# A nanobody against an MqsA family antitoxin

A lone arginine stands among the acidic and hydrophobic side chains of this binding site, which spans helix, strand and loop. The target is a type II toxin-antitoxin system MqsA family antitoxin from Bacillota, and the binder is a nanobody. Every structure and outcome here is predicted by a model, and none is measured.

Target sequence: MDCIVCKGELIKKEINHIVDIEGQIIIIKNVPAEVCKQCGESFFENQVALRLEQIVEEIRSNKAEITIVNYYDKVA

Starting nanobody: QVQLVESGGGLVQVGGSLRLSCVVSGSISSVSYMGWYRQAPGKRREMVADISSGGRTHYAGSVKGRFTISRDNAKKTSYLQMNNVKPEDTGVYYCRLETFSGYWGQGTQVTVSS

Residues are numbered sequentially along each chain, not by an antibody scheme. Each candidate makes swaps in the parent sequence, the best nanobody so far, and is compared with it.

## CDR2 and the charged helix

The first candidate, H58R, replaces a histidine that hydrogen-bonds to target E57 and R60 and rests against R60. It is predicted to bind more weakly, and the model cannot place it reliably. Arginine could pair with E57, but may be repelled by R60.

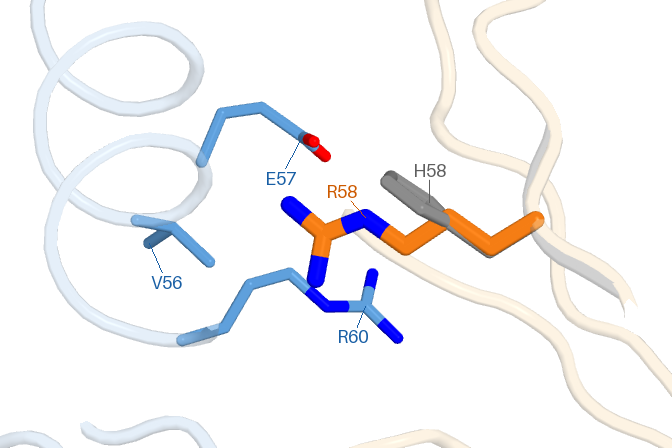
H58R is overlaid on the parent's pose, with the old side chain gray, the new one orange and target V56, E57 and R60 blue. Here and below, any dashes link polar atoms that lie close in one sampled model; only those that persist from model to model count as bonds in the text.

G54S changes a glycine that only grazes target E53. This candidate comes out ahead in the prediction and becomes the parent sequence. The serine hydrogen-bonds to E53, probably because its short hydroxyl sits within easy reach of the carboxylate.

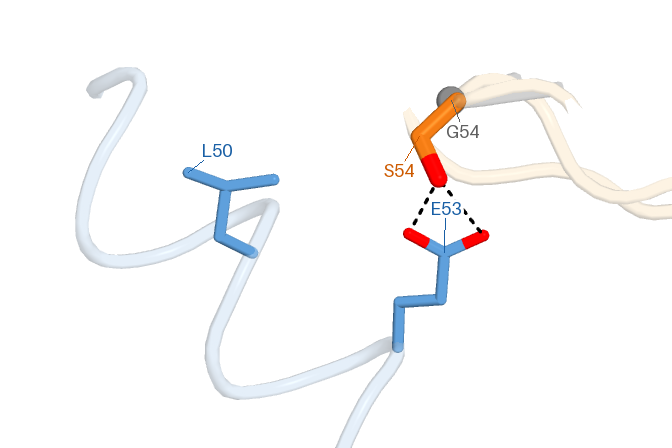
G54S is shown beside target L50 and E53.

S52D alters a serine that touches and hydrogen-bonds to target E53. The result is a far poorer predicted binder, with no dependable pose. Aspartate likely puts a negative charge where E53 favors a hydrogen-bond donor.

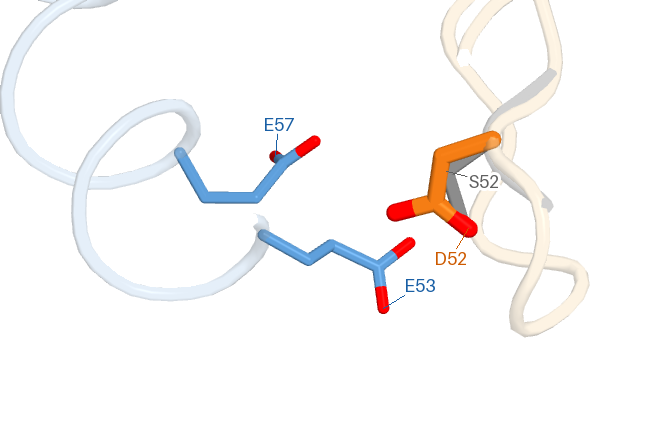
S52D is laid onto the parent's pose near target E53 and E57.

## CDR1, CDR3 and the hydrophobic surface

Y33F removes the hydroxyl of a CDR1 tyrosine that lies against target I21, V56 and E57 and hydrogen-bonds to E57. By the model, it is less likely to bind. Its placement is uncertain, and losing that hydrogen bond is a plausible cause.

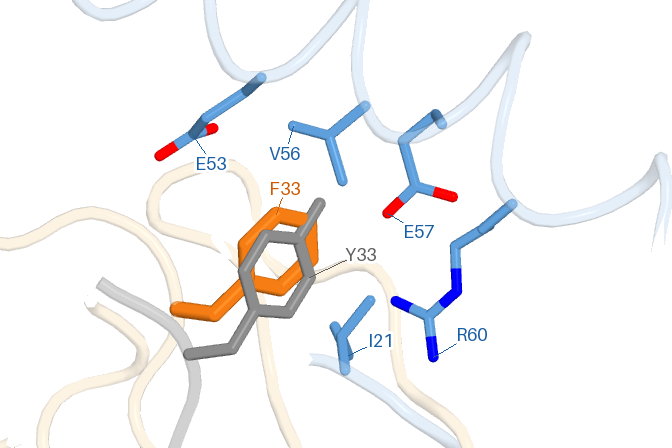
Y33F appears with target I21, V56 and E57.

In CDR3, E98Y replaces a glutamate resting against target I21. The candidate falls far behind in the prediction. No convincing pose emerges to explain this, though the position may need glutamate's particular shape and polar tip.

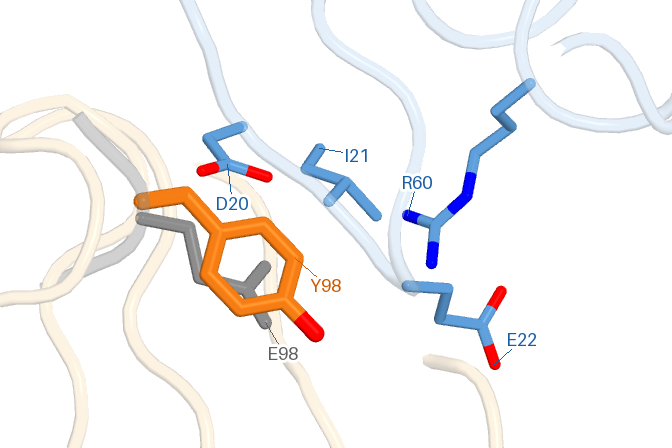
E98Y is overlaid on the parent's pose by target D20, I21 and E22.

S27W changes a CDR1 serine that now only brushes target E41. The swap is predicted to stabilize the complex and is carried forward. Tryptophan spreads across target I4, V5, E41 and F43, presumably burying nonpolar surface that serine cannot reach.

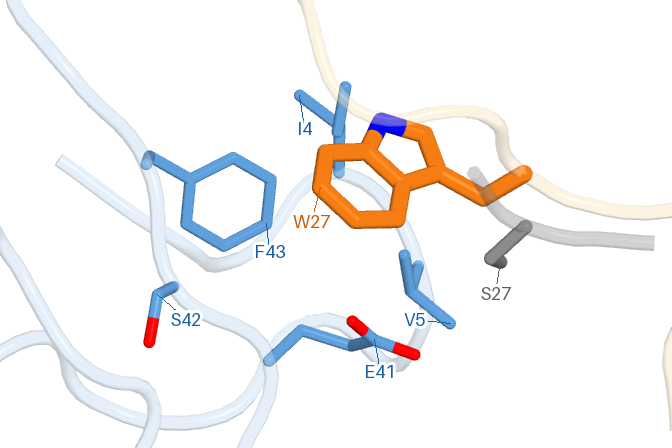
S27W is shown with target I4, V5, E41 and F43, the old binder laid onto the new pose.

V31F and R96W come together. Binder V31 touches target H17, F44, A49 and L52, while R96 in CDR3 forms a salt bridge with target D20 and hydrogen-bonds to its backbone. The candidate is predicted to bind far more tightly, and both swaps join the parent sequence.

F31 keeps valine's partners and adds target V19, E53 and V56, while W96 trades the D20 bonds for contact with target I21. Binder S30 also gains a hydrogen bond to the target's F44 backbone, and binder S53 to target E53. Fuller hydrophobic packing probably explains the gain, but neither swap can be credited alone.

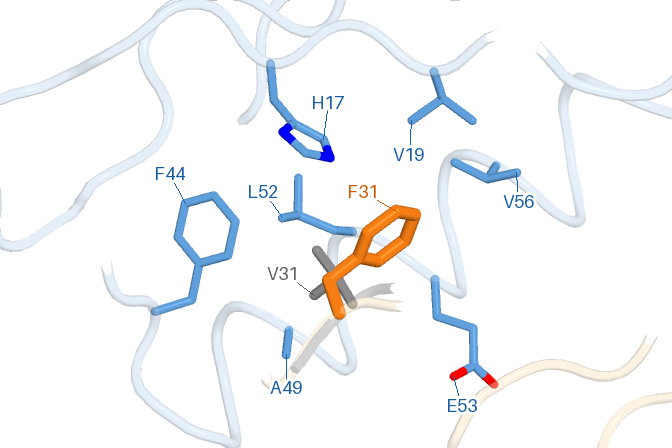
V31F is shown among target H17, V19, F44, A49, L52, E53 and V56.

## Loop serines in CDR2 and CDR3

S53G removes the binder serine newly bonded to target E53. Predicted binding is about the same, so the parent sequence stays. Glycine scarcely reaches E53, while binder Y37 gains a hydrogen bond to the target's E22 backbone. The serine's bond may be worth little, or its loss may be offset.

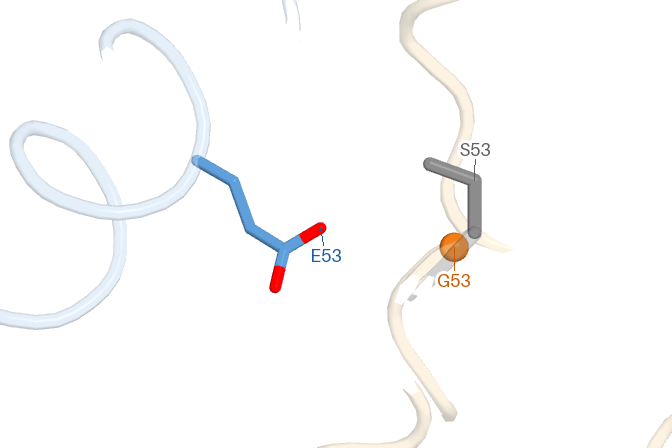
S53G is drawn next to target E53.

S101G changes a CDR3 serine with no lasting target contact. The candidate draws level in the prediction and is not kept. Glycine also stays clear of the target, and the loss of contacts elsewhere, from binder W27 to target V5 and binder S53 to target E53, has little apparent cost.

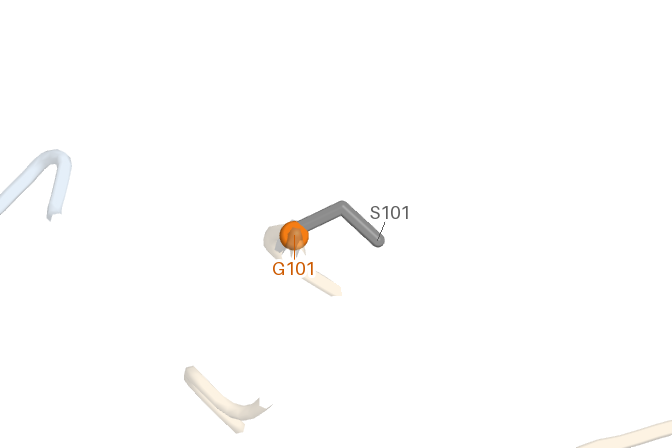
S101G is shown with no target residue near enough to draw.

S53K puts lysine in place of the serine bonded to target E53. The model finds it about as likely to bind, and serine stays. Lysine makes a backbone hydrogen bond with E53 but no salt bridge, so a nearby opposite charge does not guarantee a gain.

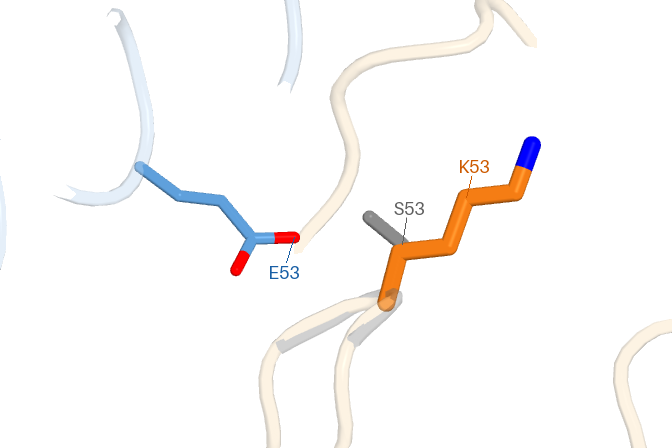
S53K is drawn beside target E53.

## Polar contacts on the strand and helix

E98V replaces a glutamate that now lies against target D20 and hydrogen-bonds to its backbone. The swap is predicted to destabilize the complex greatly, leaving no reliable pose. Both a larger and a smaller replacement fare badly, which suggests that glutamate's polar contact matters more than size alone.

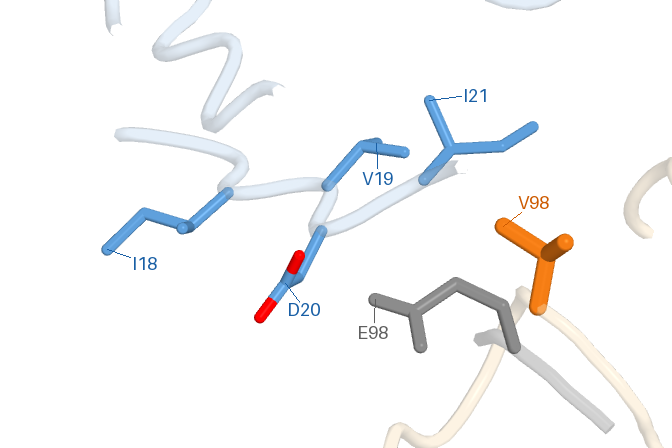
E98V appears with target I18, V19, D20 and I21.

Y33F is tried in the current parent sequence, where tyrosine still touches target I21, V56 and E57 and hydrogen-bonds to E57. It is predicted to bind far more weakly. The ring keeps I21 and V56 but loses E57, pointing to the hydroxyl as an important link to the helix.

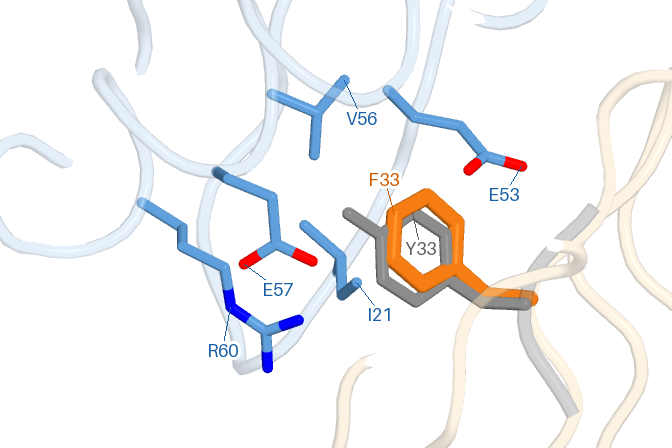
Y33F is shown near target I21, V56, E57 and R60.

S54N changes a serine that makes both side-chain and backbone hydrogen bonds with target E53. This is a poorer predicted binder. Asparagine touches and bonds to E53, but the backbone bond disappears, perhaps because the bulkier side chain shifts the loop.

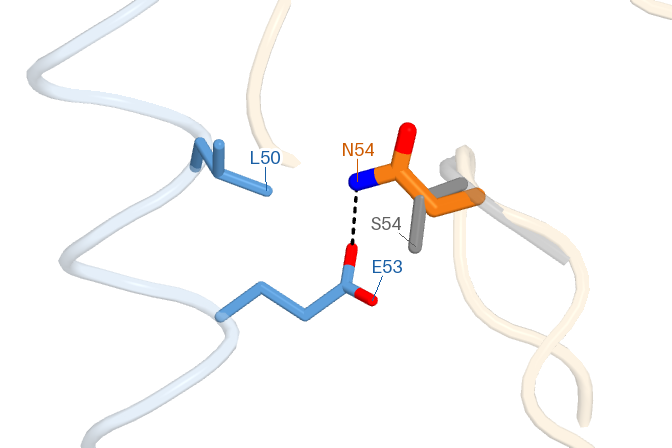
S54N is drawn with target L50 and E53.

Y33W and S54G together alter the tyrosine on target I21, V56 and E57 and the serine bonded to target E53. The pair comes out far behind in the prediction. W33 still hydrogen-bonds to E57, G54 keeps only the backbone bond, and binder S30 and F31 lose target F44, with F31 also losing V56. The larger ring may displace CDR1, although its effect cannot be separated from the missing serine.

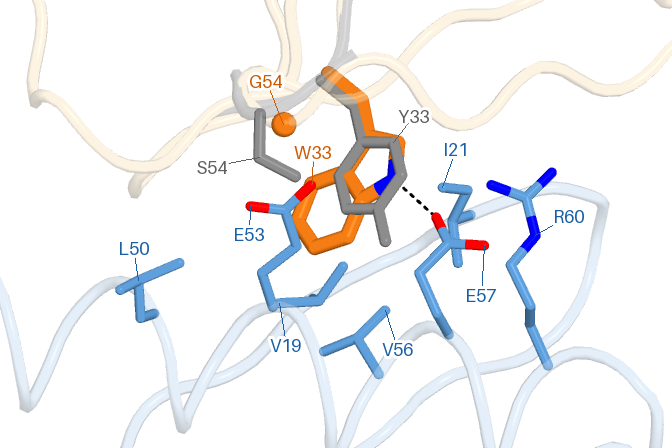
Y33W and S54G are shown with target V19, I21, E53, V56 and E57.

## The pocket and its neighboring helix

F31N is paired with S52N. Binder F31 fills a pocket that includes target H17, V19, F44, L52 and V56, and binder S52 bonds to target E53. By the model, this candidate is far less likely to bind, and its pose is unresolved. A small amide probably suits the pocket poorly, but S52N may also contribute.

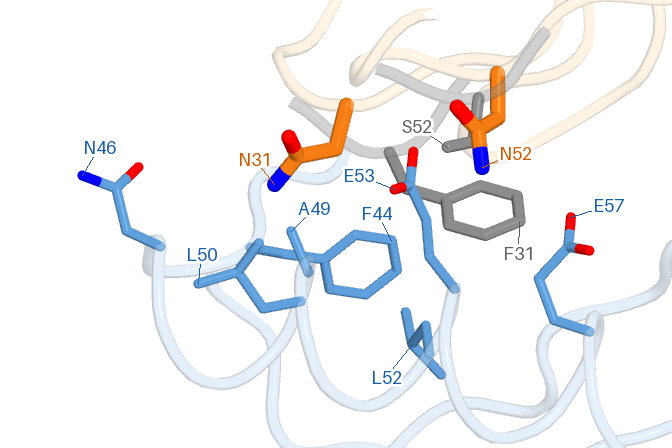
F31N and S52N appear with target F44, A49, L52 and E53.

F31H changes only the phenylalanine in that pocket. It is a far poorer predicted binder. Histidine hydrogen-bonds to target H17 but loses target V19, F44 and V56, so the new bond seemingly cannot repay the lost hydrophobic contact.

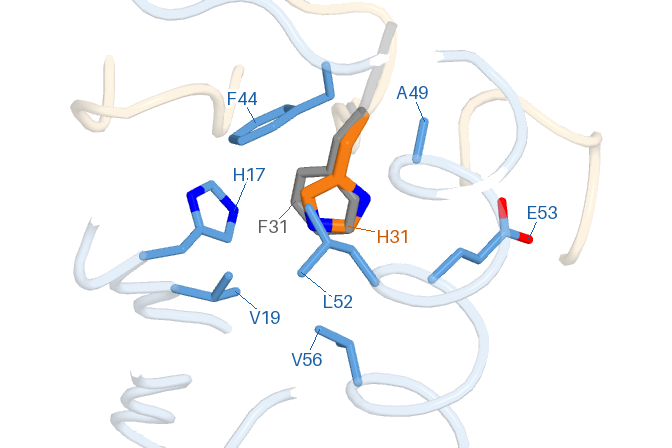
F31H is shown among target H17, V19, F44, L52 and V56.

H58I replaces a histidine that now touches target E57 and R60 and hydrogen-bonds to E57. The candidate is predicted to bind far more weakly and cannot be placed with confidence. Isoleucine's side chain cannot hydrogen-bond, and since arginine also falls behind, a compact polar ring seems to fit best here.

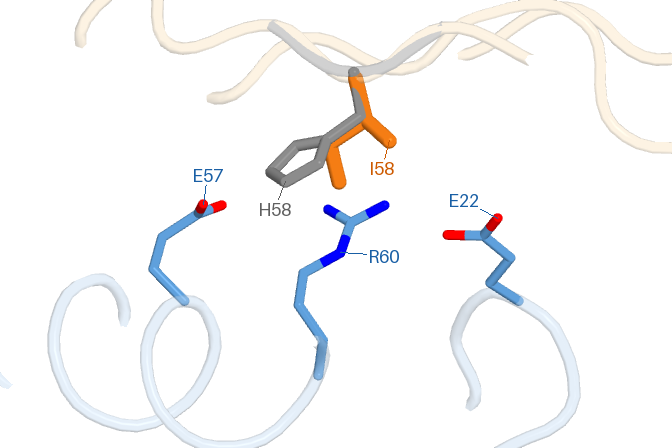
H58I is overlaid on the parent's pose near target E22, E57 and R60.

## The whole interface

The best design carries S27W, V31F, G54S and R96W. It is a far better predicted binder than the start, and its interface is modelled with confidence.

Final nanobody: QVQLVESGGGLVQVGGSLRLSCVVSGWISSFSYMGWYRQAPGKRREMVADISSSGRTHYAGSVKGRFTISRDNAKKTSYLQMNNVKPEDTGVYYCWLETFSGYWGQGTQVTVSS

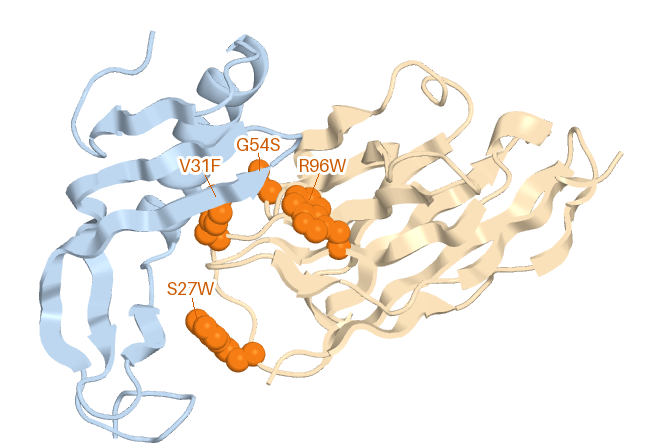
The final complex has the target in pale blue, the binder in pale orange and the side chains changed from the start as orange spheres.

The predictions favor aromatic side chains over the target's hydrophobic surface: binder W27 on target I4, V5 and F43, and binder F31 in the pocket between strand and helix. Binder W96 on target I21 fits this pattern, though it is only tested alongside F31.

At the acidic residues, they favor well-placed hydrogen bonds. Small hydroxyls at binder S52 and S54 meet target E53, binder Y33 and H58 meet target E57, and binder E98 holds the target's D20 backbone. Binder positions 53 and 101 tolerate the swaps tried. The predictions disfavor a polar side chain at binder position 31, an acid at 52, asparagine at 54, loss of the Y33 hydroxyl, and each replacement tried for H58 and E98.